Substitutions in a minibinder against the antirestriction protein ArdA

Target, ArdA from Erwiniaceae: MFLSKRNATFRGSAPNGAGVNIMHSSIYTPSVLVTTYRKYNAGMSSGHWLKLTDFSDNDEFITRFRKLNNDEAEPELMILDTADIPGLVASEYGINWTTFIEAFRDACDEHCEAALMAWYEAGNEGDFDAFQAAYVGEAVDEEAYAIAYVEDYDLLEGMPAELRMYFDYEAYGRDLFLNGLTLSGGYVFRSL

Starting minibinder, 63 residues: EEEITFPLDGKYSLKLYYEDGNIKKIEFLSSSAKYYFRVDAEDDVEEVEEIARRFAEFFAKRR

Co-folded model of the target and the binder:
């Protein structure tokens, strides 16, 4: 699906339901497999999967981690694996709660979590506001974007049809993306 | 690859790019924009020059 700049918005529609709309679901379930440093070094290969959206903040997450490992006086968090978390957000020593989980929840409320994930996968950092400021639209590739861009802005207005057929949308698209646009997962973003 | 530049009225330029002895693309450059046009690899040089002139005329009329 091709979005023009005139229509290139994430929907501002409110979540469905009044006051108890906790049922918006996403194909993404950001989760981490946790263990302790001691258990990992002892050769244990198992741990506990925790869904990050089950917690309101990092303190609640850490509390649950400590409860799961109450056999240790001072359990040290180690992340063995992740699911549905961009690689820049998590390390074996922790997760950036303020940036990722808050942005993910906002994106789910706006039904744009796939675009947010693509934005992070492209190497971007920031909160939901930064993501929204960067978002331009959807395109399957650079040439498709260029076609839509040329049409939306009528850049070839008045050009005879026999000359328009020589326009190189692929080269024009490449130039646009070399000068400030990024394509990731079918989504187009402004760089920086 | 080789490049031949044709200055047009002092504000514009037209660049022809060659690959293996054939003209593969045309760039039209102005102070505010760069546009790209692709021509067939086997087009006659005179045909390519005529196309380039028509593009230059079109863009020269835009303000």

All structures, and the direction of every change in binding, were predicted by computation and were not checked by experiment.

Design 1. R62→K left predicted affinity essentially unchanged from the starting sequence. The substitution exchanged one long, positively charged side chain for another in the loop at the binder's C-terminus. Neither sequence could be placed reliably on the target, so there were no contacts to compare. The starting sequence remained the running best.

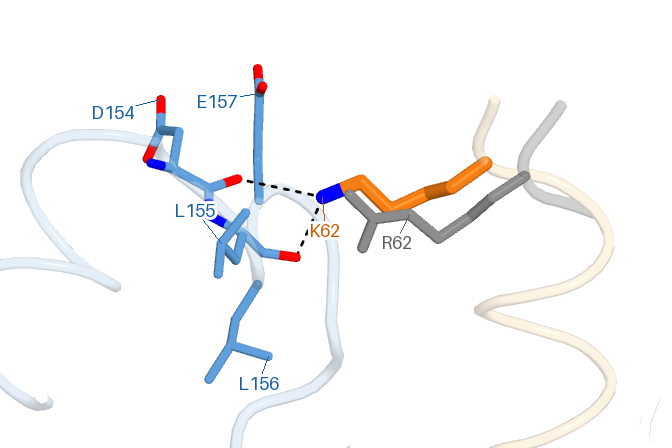
R62→K is shown near target D154, L155, L156 and E157, with the old side chain in gray, the new one in orange and target residues in blue. Dashes in these pictures mark polar contacts in a single prediction; a bond that most other predictions lack is treated as absent in the text.

Design 2. With V39→E, predicted affinity was lower than for the running best. A small, β-branched hydrophobic residue on binder strand 4 gave way to an acid. Glutamate generally suits a β-strand less well than valine and is costly to bury, and either property may have mattered, but the binding mode was uncertain before and after. The substitution was dropped.

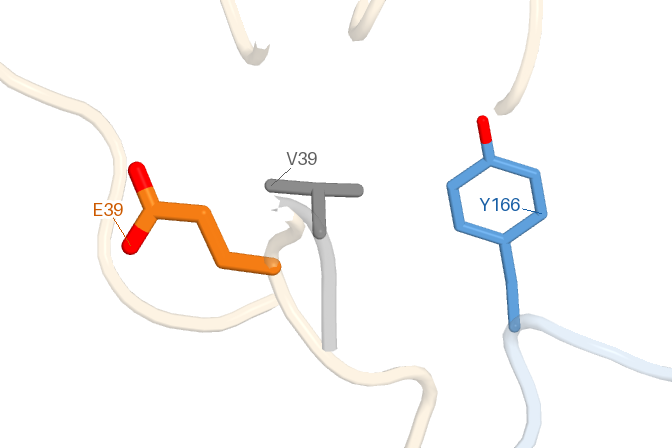
V39→E is shown with target Y166.

Design 3. F37→Y was inferior to the running best by the score. This added only a hydroxyl to an aromatic ring on binder strand 4. Such a group needs room and a hydrogen-bond partner if buried, and it may have lacked them here, although no dependable model of the complex was available to show this. F37 was retained.

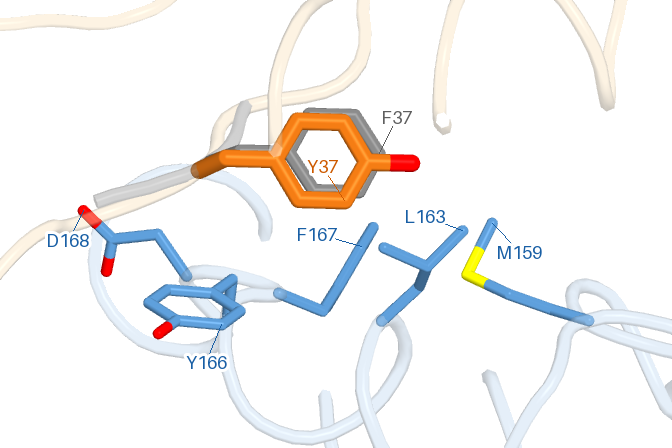
F37→Y is shown with target M159, L163, Y166, F167 and D168.

Design 4. I51→K + F58→E lowered predicted affinity. Both substitutions put charges in place of hydrophobic side chains on binder helix 1, removing nonpolar surface that could have served either folding or binding. The binder still had no well-defined position on the target, and the loss could not be assigned to either substitution. Neither was kept.

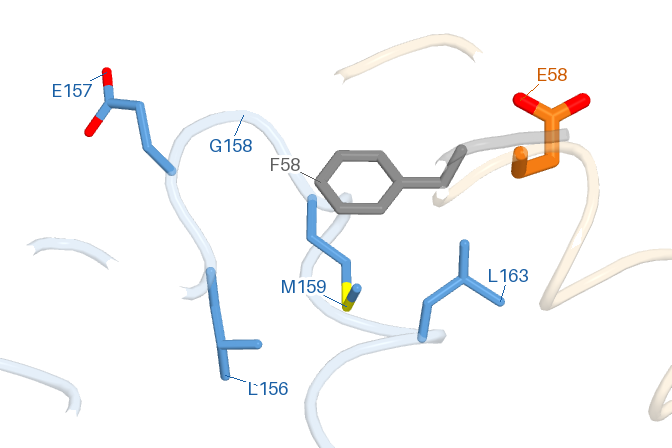
F58→E is shown with target L156, E157, G158, M159 and L163.

Design 5. For F59→L, predicted affinity was about equal to that of the running best. The side chain, late in binder helix 1, became smaller but stayed hydrophobic. With the docking still unresolved, this suggested only that the ring made little difference in this background. The running best did not change.

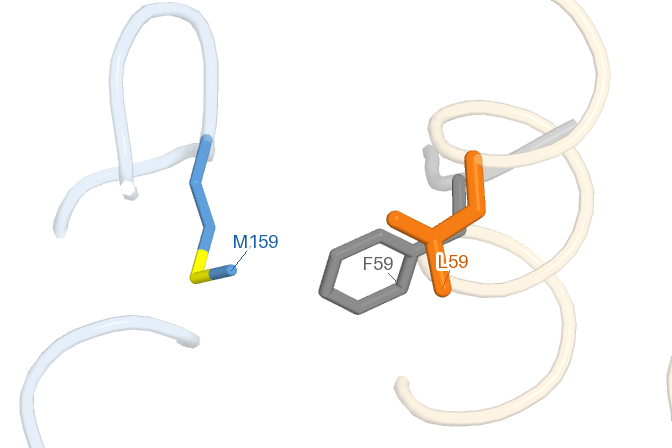
F59→L is shown with target M159.

Design 6. K34→W + F59→Y made no appreciable difference by the score. The pair replaced a charge on binder strand 4 with a large aromatic group and added a hydroxyl on helix 1. No reliable complex emerged, and two neutral substitutions could not be distinguished from two that cancelled. The starting sequence was again retained.

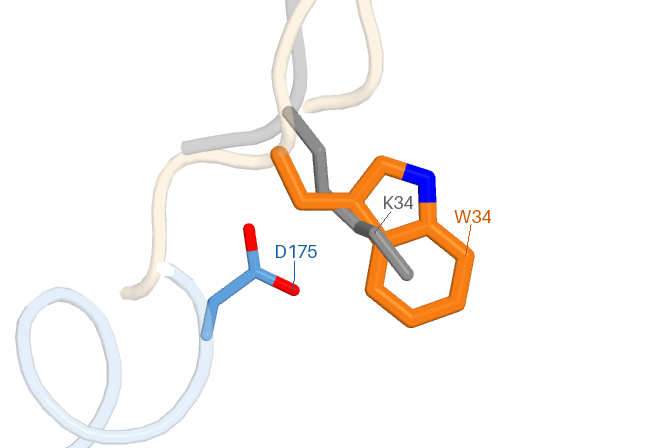
K34→W is shown with target D175.

Design 7. Y36→F + F58→Y raised predicted affinity, and the binder now adopted a well-defined position on the target. On binder strand 4, F36 formed a main-chain hydrogen bond with the backbone of target D168 and lay against target A171, Y172 and D175 in a helix. On binder helix 1, Y58 rested on the target loop at E157, G158 and M159 and hydrogen-bonded to the backbone of L156 and E157. In effect, a hydroxyl had been removed from a ring that met a partly nonpolar surface and added to one within reach of backbone polar groups. Either change could plausibly have helped, but their contributions were not separated. Both were carried forward in the new running best.

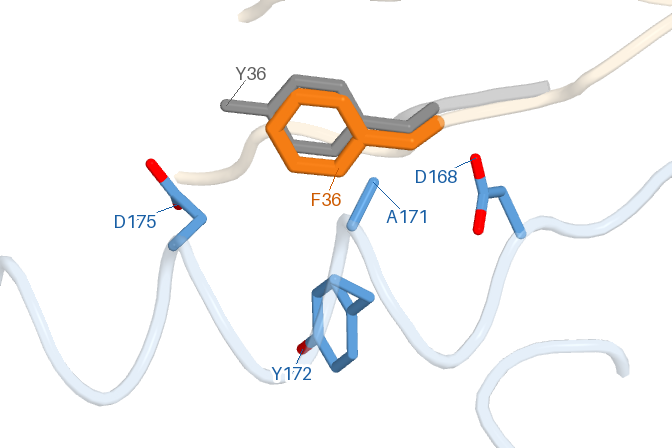
Y36→F is shown with target D168, A171, Y172 and D175.

Design 8. Adding K25→R gave a design superior to the running best by the score. The position lay on binder strand 3, and neither the lysine nor the arginine made a persistent contact with the target. The contacts therefore did not explain the gain, though an indirect effect through the binder's own structure was possible. R25 joined F36 and Y58 in the running best.

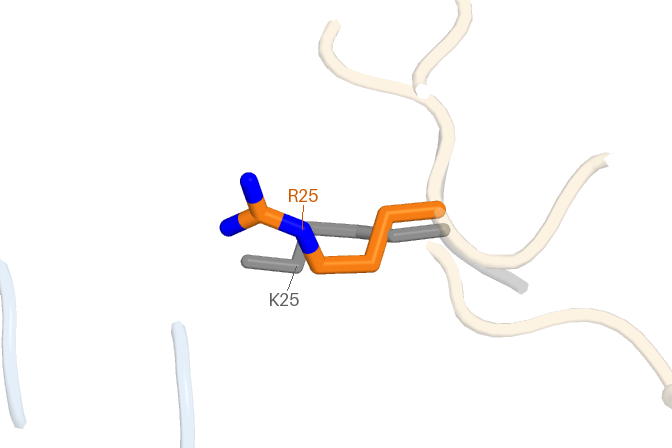
K25→R is shown, with no target residue close enough to be drawn.

Design 9. After R38→Q + F59→R, predicted affinity was much lower, and the binder could no longer be docked with confidence. In the running best, R38 on binder strand 4 had shared a backbone hydrogen bond with target Y166 and had lain against target D168, forming a salt bridge with it. F59 on binder helix 1 had touched target M159. Glutamine removed the charge that complemented the aspartate, while arginine introduced one beside a hydrophobic methionine. Either or both could have caused the loss, and the pair was discarded.

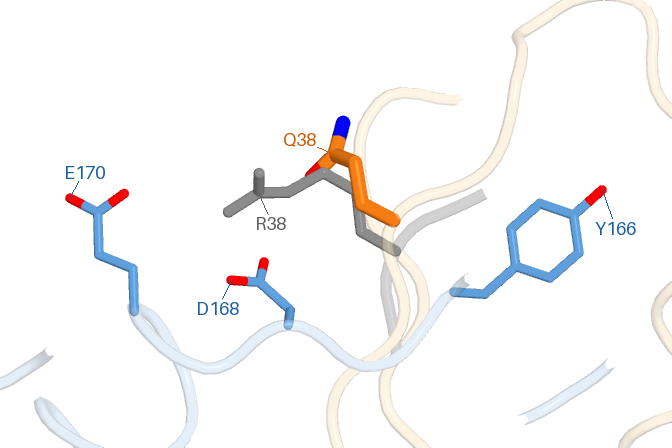
R38→Q is shown with target Y166, D168 and E170.

Design 10. R38→K was level with the running best by the score. Binder K38 preserved the backbone hydrogen bond to target Y166 and still lay against D168, but the salt bridge was absent. That particular ion pair therefore appeared dispensable, at least when the side chain remained long and positive near the acidic target residue. With no predicted gain from lysine, R38 stayed.

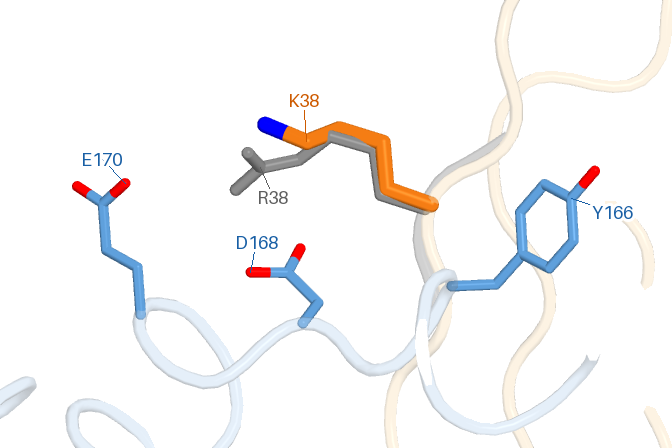
R38→K is shown with target Y166, D168 and E170.

Design 11. Predicted affinity fell with F36→L. On binder strand 4, leucine maintained the backbone hydrogen bond to target D168 and the contact with A171, but no longer reached target Y172 or D175. Hydrophobic character alone thus seemed insufficient, and the broad face of phenylalanine probably covered this part of the target helix more completely. F36 was kept.

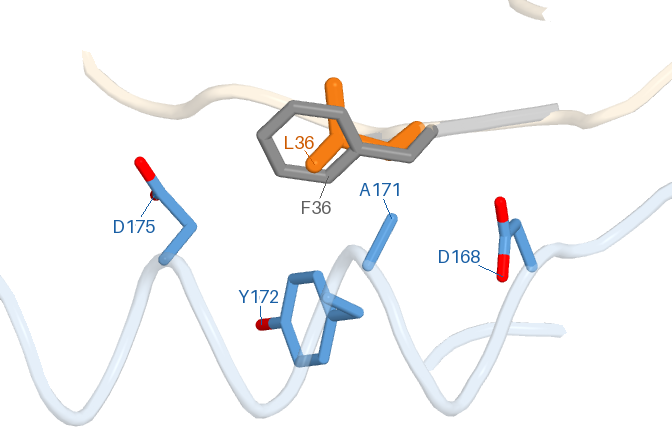
F36→L is shown with target D168, A171, Y172 and D175.

Design 12. Y58→R proved inferior by the score. In the running best, the tyrosine on binder helix 1 had hydrogen-bonded to the backbone of target E157 and lain across E157, G158 and M159. Arginine bonded to the backbone of G158 instead and gave up that packing. The interface also rearranged. On strand 4, binder Y35 gained a hydrogen bond to the backbone of target L155 and a contact with M159, and binder F37 reached target L163. On helix 1, binder I51 and F55 lost touch with target Y166, and binder R54 with target L163. The ring had apparently helped to seat the helix in a way that a flexible hydrogen-bond donor could not, so Y58 was retained.

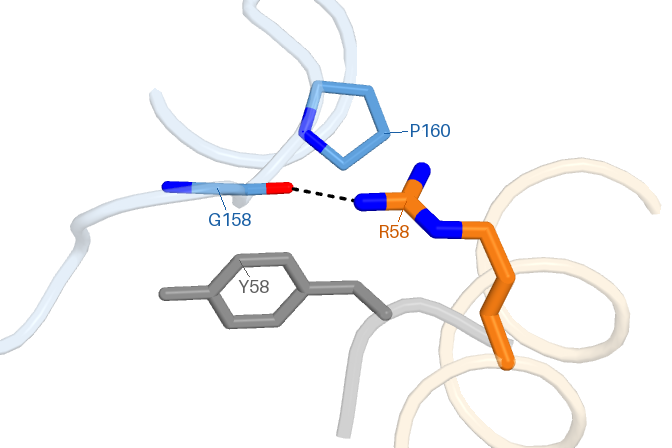
Y58→R is shown with target G158 and P160, with the old binder laid onto the new pose.

Design 13. Y35→P + R38→Q came out far inferior by the score, and the binding mode became uncertain. Binder Y35 had rested against the hydrophobic target residues L155 and F167. Proline removed that ring and, lacking a backbone NH, may have distorted strand 4 next to the hydrogen bond between binder F36 and target D168. Glutamine at binder position 38 again removed the charge facing D168. R38→Q had now featured in two large predicted losses, but each time with another potentially disruptive substitution, so its own effect remained unknown. Neither substitution was adopted.

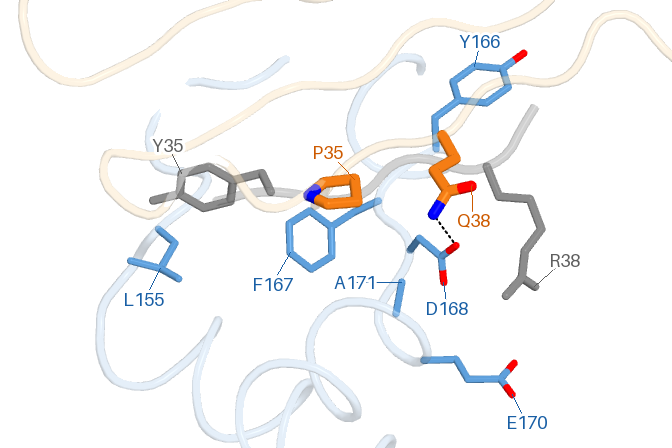
Y35→P + R38→Q is shown with target L155, Y166, F167, D168, E170 and A171.

Design 14. With K34→Y + F37→L, predicted affinity dropped sharply, and no trustworthy complex was obtained. Both positions were on binder strand 4, where K34 had formed a salt bridge with target D175 and F37 had nestled against target M159, Y166 and F167. Tyrosine could not supply the charge, and leucine offered less surface to the methionine and the aromatic rings. The nonpolar character of that patch might also explain the earlier predicted loss with F37→Y, but the effect of F37→L was not isolated here. The running best was unchanged.

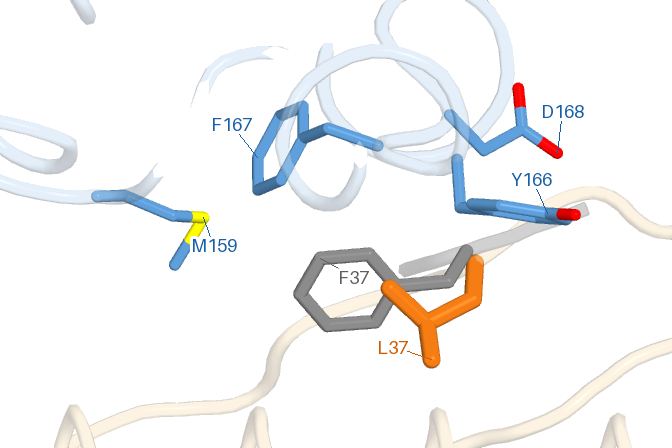
F37→L is shown with target M159, Y166, F167 and D168.

Design 15. F55→L gave a much higher predicted affinity than the running best. On binder helix 1, phenylalanine had contacted target M159, L163 and Y166, whereas leucine touched only M159 and L163. Binder F59 also lost its contact with M159. These losses did not themselves account for the improvement. One possibility was that the smaller side chain relieved crowding and let the helix and strand settle more comfortably around the target's hydrophobic patch. The substitution was kept.

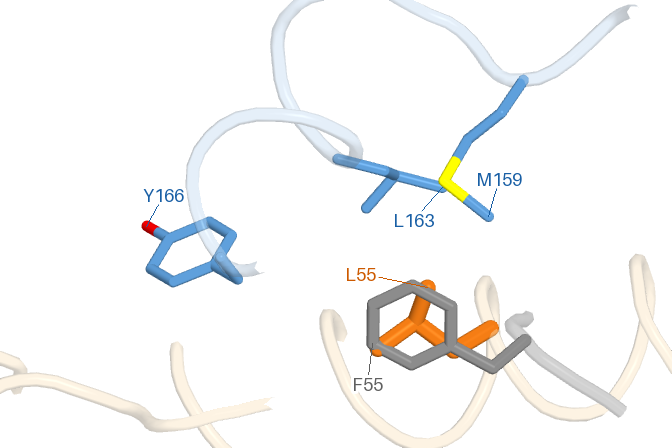
F55→L is shown with target M159, L163 and Y166.

Design 15 was the best overall. It carried K25→R + Y36→F + F55→L + F58→Y, had a confidently modelled interface and was far superior to the starting sequence by the score.

Its sequence was: EEEITFPLDGKYSLKLYYEDGNIKRIEFLSSSAKYFFRVDAEDDVEEVEEIARRLAEYFAKRR

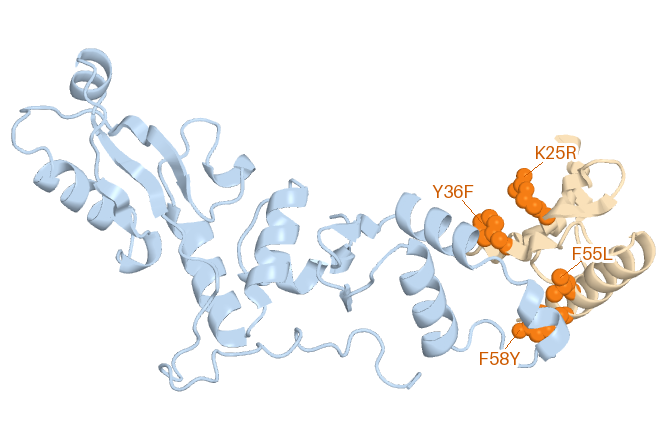
The whole final complex is shown with the target in pale blue, the binder in pale orange and the side chains that differ from the start as orange spheres.

The predictions favored a binder that engaged ArdA between L155 and D175 with a strand and a helix. Strand 4 paired with the target backbone, binder F36 with target D168 and binder R38 with target Y166. Its side chains matched the surface beneath them: phenylalanine at 36 against target A171, Y172 and D175, phenylalanine at 37 against target M159, Y166 and F167, and tyrosine at 35 against target L155, F167 and Y172. Positive residues at binder positions 34 and 38 faced target D175 and D168, with lysine serving about as well as arginine at 38.

On helix 1, the predictions favored leucine over phenylalanine at 55, against target M159 and L163, and tyrosine at 58, which both covered the target's E157–M159 loop and hydrogen-bonded to its backbone. Binder V39 and I51 supplied nonpolar contacts to target Y166. Binder R54 formed a salt bridge with target E162, though it was never varied, and binder R62 bonded to the backbone of target L155. Arginine was preferred at binder position 25 for no evident interfacial reason.

The single substitutions to avoid were leucine at 36, arginine at 58 and, in the starting background, tyrosine at 37 and glutamate at 39. Proline in strand 4, leucine at 37, loss of the positive charges at 34 or 38, and charges at 51 or 59 were suspect, but were tested only in combinations. Overall, the predictions favored an intact pairing strand and hydrophobic side chains sized to each site, with complementary charges alongside.